# A nanobody at the surface of a NUDIX hydrolase

The surface covered by this nanobody spans parts of two helices, neighbouring strands and loops on its target, a putative NUDIX hydrolase from Roseimaritima.

Target sequence: MSDSDFISQLQRKLTQPLPGRESQRISMPGLTYGRHQGPAPRAARQAAVVVMLMRKEDRWMIPVTMRPLTIKHHGGQISLPGGRIEVGESSVEAALREFEEELGLSPVDPVLCGELSPLYVYASDNSVQPIVMACQYPSEPWRPDKVEVAEIIELAVEDLRRPDAWQTGIVQKPIRACGHRDVHSQISSKHSHDPVGHISYRAPGYCCSGHRVWGATGMILAELVACLP

Starting nanobody: QVQLVESGGGLVQAGGSLRLSCAASGLTSSLYIMGWFRQAPGKEREFVAAIFDLGNAYYADSVKGRFTISRDNSKNTQYLQMNSLKPEDTAVYYCAASRSGRLRSDANADYWGQGTQVTVSS

This is the structural model for those sequences.
Amino acid sequence: MSDSDFISQLQRKLTQPLPGRESQRISMPGLTYGRHQGPAPRAARQAAVVVMLMRKEDRWMIPVTMRPLTIKHHGGQISLPGGRIEVGESSVEAALREFEEELGLSPVDPVLCGELSPLYVYASDNSVQPIVMACQYPSEPWRPDKVEVAEIIELAVEDLRRPDAWQTGIVQKPIRACGHRDVHSQISSKHSHDPVGHISYRAPGYCCSGHRVWGATGMILAELVACLP
Amino acid sequence: QVQLVESGGGLVQAGGSLRLSCAASGLTSSLYIMGWFRQAPGKEREFVAAIFDLGNAYYADSVKGRFTISRDNSKNTQYLQMNSLKPEDTAVYYCAASRSGRLRSDANADYWGQGTQVTVSS
Repeated sequence: MSDSDFISQLQRKLTQPLPGRESQRISMPGLTYGRHQGPAPRAARQAAVVVMLMRKEDRWMIPVTMRPLTIKHHGGQISLPGGRIEVGESSVEAALREFEEELGLSPVDPVLCGELSPLYVYASDNSVQPIVMACQYPSEPWRPDKVEVAEIIELAVEDLRRPDAWQTGIVQKPIRACGHRDVHSQISSKHSHDPVGHISYRAPGYCCSGHRVWGATGMILAELVACLP
Repeated sequence: QVQLVESGGGLVQAGGSLRLSCAASGLTSSLYIMGWFRQAPGKEREFVAAIFDLGNAYYADSVKGRFTISRDNSKNTQYLQMNSLKPEDTAVYYCAASRSGRLRSDANADYWGQGTQVTVSS
């Protein structure tokens, strides 16, 4: 299949009813029963993320970002490039702006493929609009924002399509102490990179190149895979 | 400022053809979807057709096979070729453009033309 045929078939699929409405209904927390078919609350923050398909040799690659492991919140979490839609900005414009800010390069010859289903992320109170685009594979190295991005990881579409790529796995989060608080406990917290304990729970997502891609990013990529030619 | 200007509407006999044009000015990017909606008297405005920057197009079921949308990016102009016209195609046709990744409903459109009347007589 040529690259242009792949893009054209993807564009056609994205203009049809999307599978994500069914996925979102299944994935929504039980506390929102009966409301998972509706839009996010109107007060929810509006965000856009981009699935940027890049042709590298004979493979399609998707760049994602990993947060630094030293960040207490979301350390090591895999995310699509994206962020808040600003006043006067479209979702496509926001997605492209955030892509350049986080990855340090502008997409070369970008092509719009369409949208995936929007989803509400309760943890951040964001309504997220995924945008699907394609561009040329960059000729220069990524220039990630070193404070916010520890690494840029390129996921191969072929790896996401393998029958065993989507799994329910164990996710651990460190538990910080929340008992006694005094000024000196803050000083000694430099030794608390070791967790007091962990919360372990089962989460669906992708296992790809030694990384877990779960949560909103995992759900978005699952819908993308369902739309691929 | 963005302007969309339709032309090509008119009166035609059932079974006939018309070609609508929509010229866009003031758009600062080629990354937009262009399309057509229509509104018959007493009815809600409905989606007709849309086309991506690279020419991939999609259609409402009611016009599929009879209407063809095309786009000339060098002129920032889109065209709607309407063949095998029926009296139920009688409506005001609106050019629309979207800066988002979708153009299927009124809410998706960021820009609208003033509309051009198409009347198909029986």

All structures and binding outcomes here are computed, not measured. Numbering is sequential along each chain and follows no antibody scheme. Each trial mutates the baseline, the best nanobody so far, and is judged against it.

## CDR2 and the target's N-terminal helix

Binder Tyr58 rests against target Thr15. In the model, does p.Tyr58Gln tighten or loosen the complex?

It loosens it greatly, leaving no reliable pose from which to read new contacts. Glutamine probably cannot replace the ring's broad packing surface.

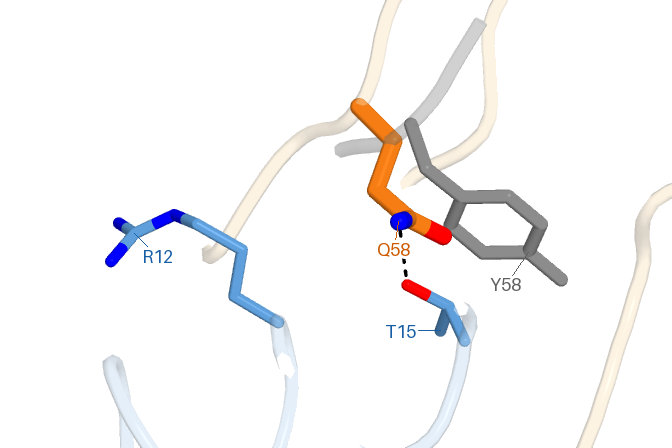
The p.Tyr58Gln site with target Arg12 and Thr15, showing the old side chain in gray, the new in orange and target residues in blue. Here and below, any dashes link polar atoms that lie close in one sampled model; some don't hold up in repeat predictions, and the text doesn't count them.

Binder Asn56 hydrogen-bonds to target Gln11 and the Ser8 backbone. How would you describe the impact of p.Asn56Gln together with p.Tyr58Ala, opposite Thr15?

Strongly negative, by prediction, and the binder's placement becomes uncertain. Losing the ring again could suffice, although the longer amide may also contribute.

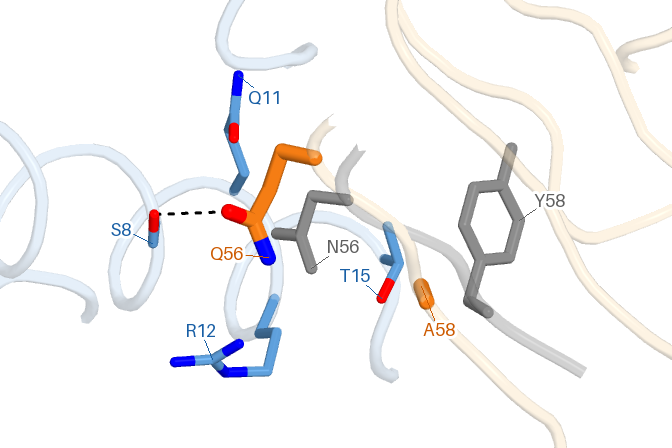
Mutations p.Asn56Gln and p.Tyr58Ala with target Ser8, Gln11, Arg12 and Thr15.

## Across the strands and flanking helices

In CDR3, Gly101 hydrogen-bonds through its backbone to target Glu115, while Arg104 grazes target Thr15. Would p.Gly101Leu with p.Arg104Leu compromise the binder's hold?

Yes, the predicted hold suffers badly, and no convincing arrangement emerges. Leucine may not fit where glycine sits, but neither mutation is tested alone.

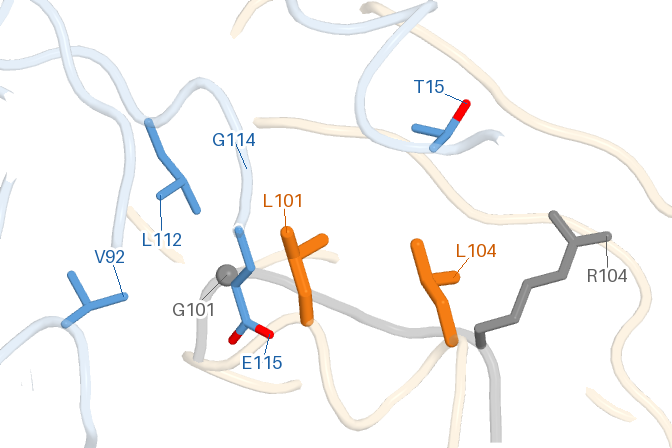
Mutations p.Gly101Leu and p.Arg104Leu, overlaid on the earlier pose, with target Thr15 and Glu115.

Binder Ile33, in CDR1, contacts target Leu112. Arg99, in CDR3, forms a salt bridge with target Glu93 and hydrogen bonds with Gly88 and Ser90. Does p.Ile33Asp with p.Arg99Lys make the binder less effective?

Yes, far less in the model, which cannot place it securely. Lysine preserves the charge, whereas aspartate introduces one beside a hydrophobic leucine, making it the likelier, though unproven, cause.

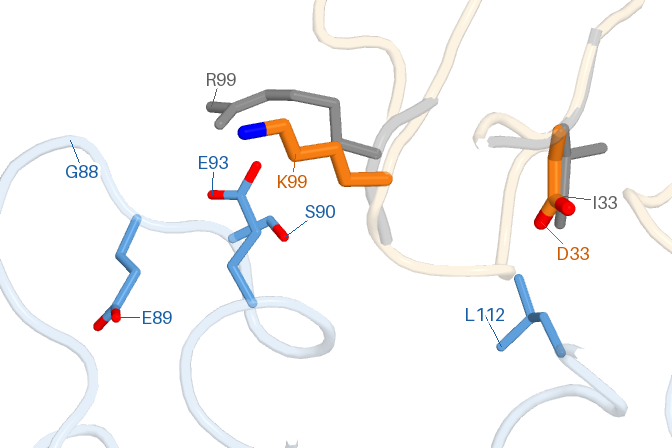
Mutations p.Ile33Asp and p.Arg99Lys, overlaid on the earlier pose, with target Ser90, Glu93 and Leu112.

Binder Ser100 brushes target residues including Val92 and Glu115, while Asn56 bonds to the N-terminal helix. Does p.Asn56Lys with p.Ser100Thr tighten or loosen the modelled complex?

It loosens it sharply, and the new contacts are uncertain. Lysine may disrupt the helix hydrogen bonds, or threonine's extra methyl may crowd CDR3.

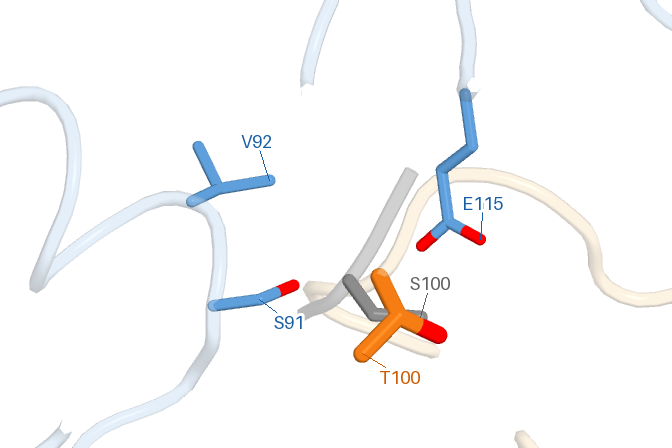
Mutation p.Ser100Thr, overlaid on the earlier pose, with target Ser91, Val92 and Glu115.

Phe52, in CDR2, lies against target Gln11, Thr15, Leu112 and Cys113. What impact would you expect from p.Phe52Asn?

The predicted impact is severely negative, with no dependable docking. A small polar amide probably cannot bridge helix and strand as the ring does.

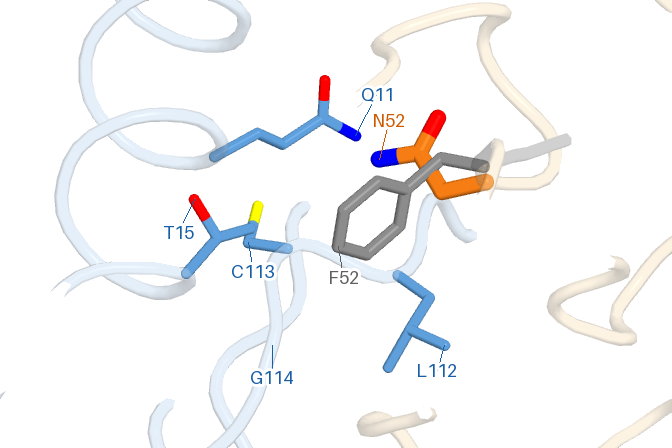
Mutation p.Phe52Asn, overlaid on the earlier pose, with target Gln11, Thr15, Leu112 and Cys113.

Leu31, in CDR1, meets target Pro110, Val111 and Met133, and binder Asn56 engages Ser8 and Gln11. Would p.Leu31Ser with p.Asn56Glu weaken the hold?

Yes, a large loss is predicted, and the pose is unresolved. Serine offers little hydrophobic surface and glutamate lacks asparagine's side-chain hydrogen-bond donor, so either could be responsible.

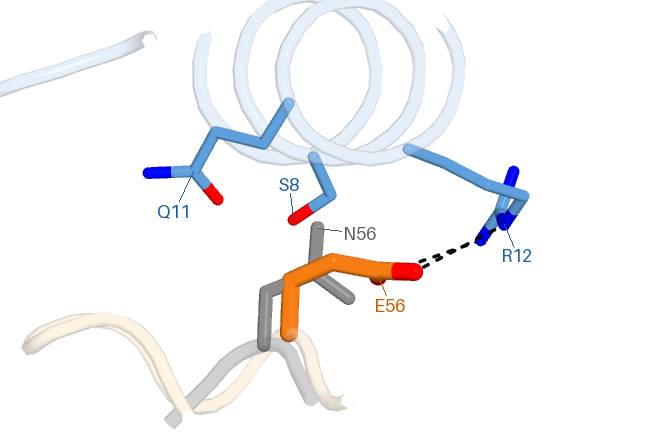
Mutation p.Asn56Glu with target Ser8, Gln11 and Arg12.

Binder Gly101 has its backbone bonded to target Glu115. Does p.Gly101Glu alone render the binder less effective?

Yes, predicted binding falls steeply, without a trustworthy pose. Repulsion from Glu115 is plausible, but limited room or a need for glycine's flexibility would also fit the earlier leucine variant. The starting nanobody remains the baseline.

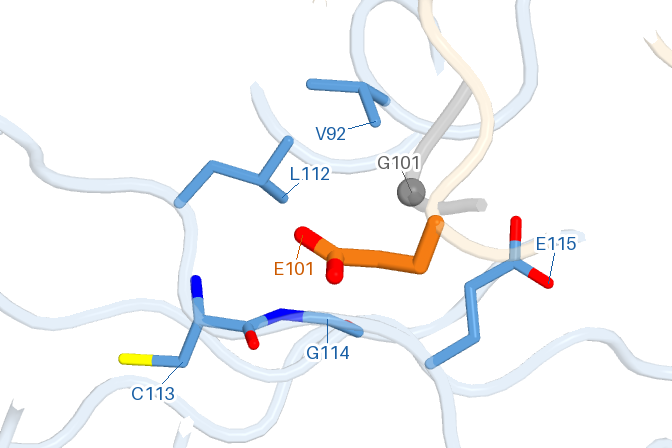
Mutation p.Gly101Glu, overlaid on the earlier pose, with target Val92, Gly114 and Glu115.

## Around target Glu93 and the strand beneath CDR2

Binder Leu54 touches target Val111, and Arg99 pairs with target Glu93. In the model, does p.Leu54Ile with p.Arg99Lys tighten or loosen the complex?

It tightens it greatly, and both mutations enter the baseline. Ile54 keeps Val111 and adds a backbone hydrogen bond to target Gln11. Lys99 retains the salt bridge and the Ser90 bond, packs against Glu93 and loses the Gly88 bond. Isoleucine's branching may settle CDR2 against the helix, though its contribution is not isolated.

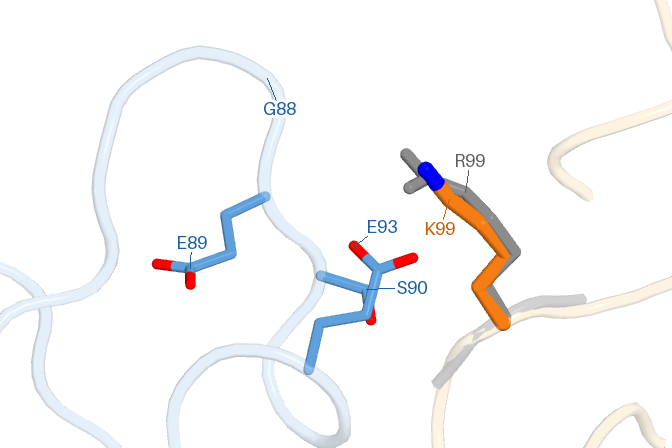
Mutation p.Arg99Lys with target Gly88, Glu89, Ser90 and Glu93.

Binder Tyr32 has no lasting target contact, whereas Phe52 spans helix and strand. How would you describe the effect of p.Tyr32Ser with p.Phe52Trp?

Very negative, the model predicts, with no credible placement, so neither is kept. Tryptophan may be too bulky, or Tyr32 may support the binder's own loops.

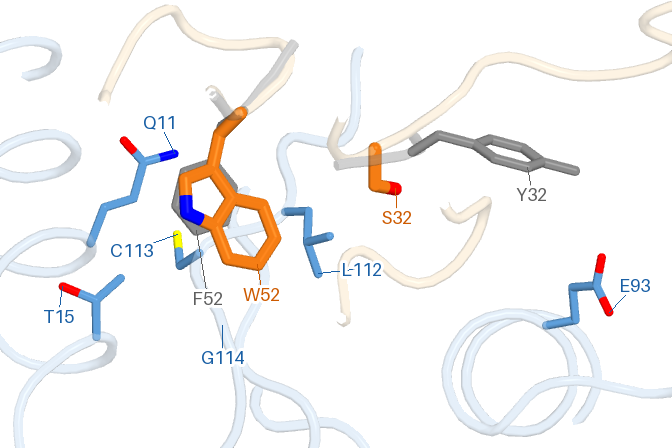
Mutations p.Tyr32Ser and p.Phe52Trp, overlaid on the earlier pose, with target Gln11, Thr15, Glu93 and Leu112.

Binder Lys99 engages target Ser90 and Glu93, while Asn108, also in CDR3, makes no consistent contact. Would p.Lys99Arg with p.Asn108Asp compromise the hold?

Unlikely; the predicted hold tightens, and both are carried forward. Arg99 regains its bond to the target's Gly88 backbone, while Asp108 still lacks a steady partner. Arginine's longer reach may help, but the added negative charge could matter too.

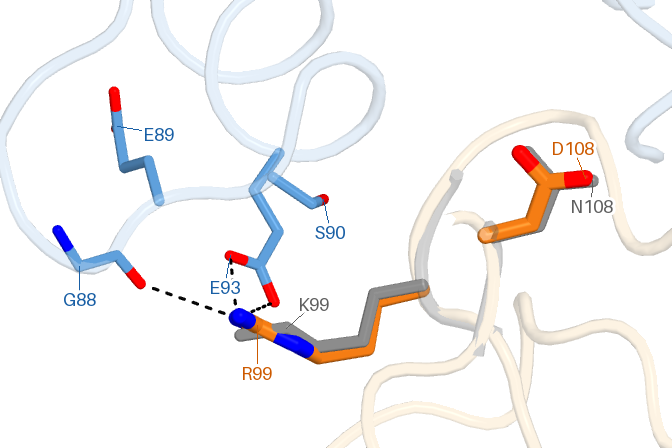
Mutations p.Lys99Arg and p.Asn108Asp with target Gly88, Ser90 and Glu93.

## The hydrophobic patch and its rim

In this baseline, Leu31 sits against target Pro110 and Met133. Does p.Leu31Phe make the binder less effective?

Yes, predicted binding weakens, so leucine stays. The ring keeps those partners and reaches target Val92, Leu96 and Leu112, so the contacts do not explain the loss. Accommodating its bulk may strain the fit.

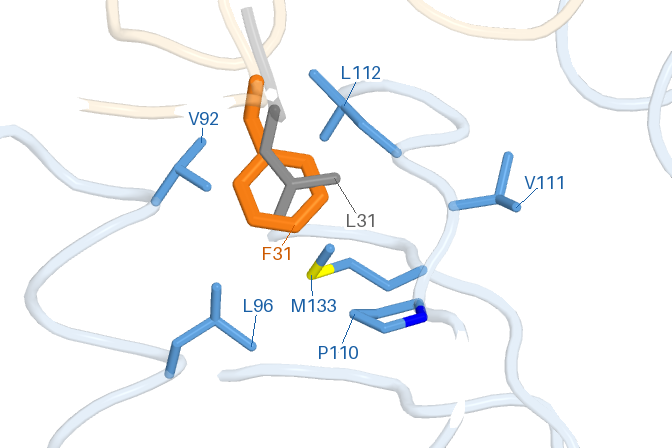
Mutation p.Leu31Phe with target Val92, Leu96, Pro110, Leu112 and Met133.

Asp53, in CDR2, only skims target Leu112. Does p.Asp53Tyr tighten or loosen the computed complex?

It tightens it, and tyrosine joins the baseline. Tyr53 makes no persistent target contact, but binder Leu31 gains packing against target Val92 and Leu112. The benefit may be indirect, from reshaping the loops or removing a charge near hydrophobic surface.

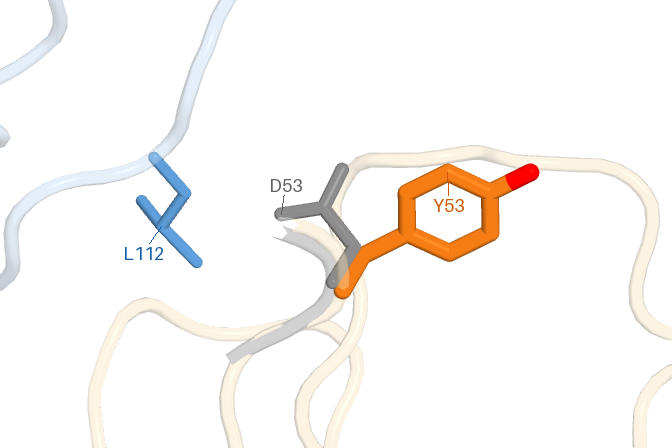
Mutation p.Asp53Tyr with target Leu112.

Binder Ser30 lightly touches target Pro110, and Arg99 bonds to target Gly88, Ser90 and Glu93. What is the impact of p.Ser30Asp with p.Arg99Ile on binding?

Negative, by prediction, so the baseline stands. Asp30 finds no stable partner. Ile99 keeps the Ser90 contacts but loses the salt bridge and the Gly88 bond, a plausible cause that cannot be separated from the effect of Asp30.

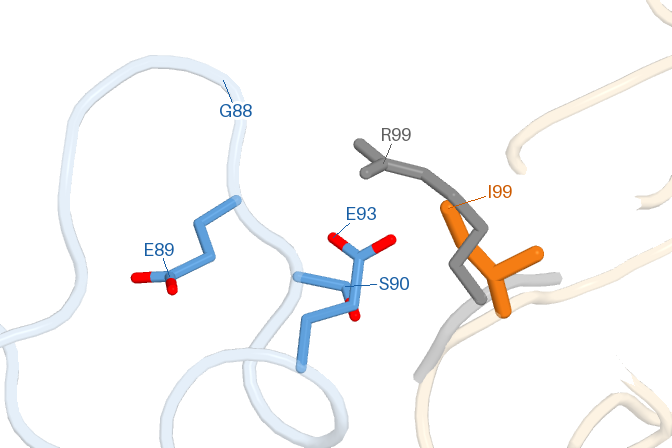
Mutation p.Arg99Ile with target Gly88, Glu89, Ser90 and Glu93.

## The whole interface

The best design carries p.Asp53Tyr, p.Leu54Ile and p.Asn108Asp, and is predicted to bind far better than the starting nanobody.

Its sequence: QVQLVESGGGLVQAGGSLRLSCAASGLTSSLYIMGWFRQAPGKEREFVAAIFYIGNAYYADSVKGRFTISRDNSKNTQYLQMNSLKPEDTAVYYCAASRSGRLRSDADADYWGQGTQVTVSS

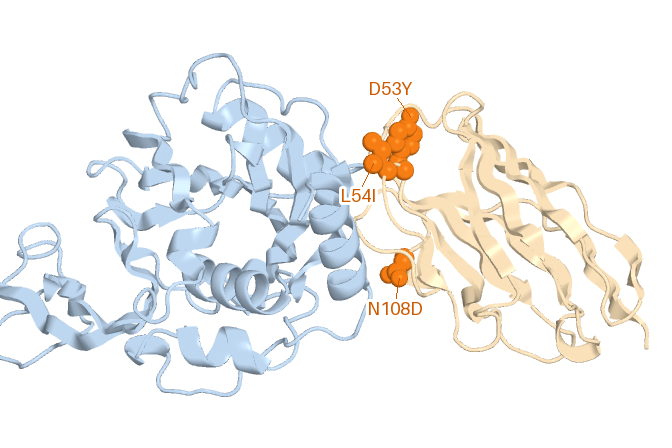
The final complex, with the target pale blue, the binder pale orange and side chains that differ from the start as orange spheres.

The predictions favor hydrophobic side chains of fitting size over the target's strands: aliphatic Leu31, Ile33 and Ile54, with Phe52 bridging to the N-terminal helix. Along that helix, they favor the binder's short Asn56 amide and Tyr58 ring. In CDR3, they favor a positive residue at 99 facing target Glu93, and glycine at 101 beside target Glu115, which the unmutated Arg102 also contacts. Tyrosine is preferred to aspartate at binder position 53, despite having no steady contact.

Several of these preferences rest on paired mutations. Within that limit, the predictions favor avoiding small polar or charged replacements at the packing positions, larger rings at 31 or 52, longer side chains at 56, added bulk at 101 and loss of the charge at 99.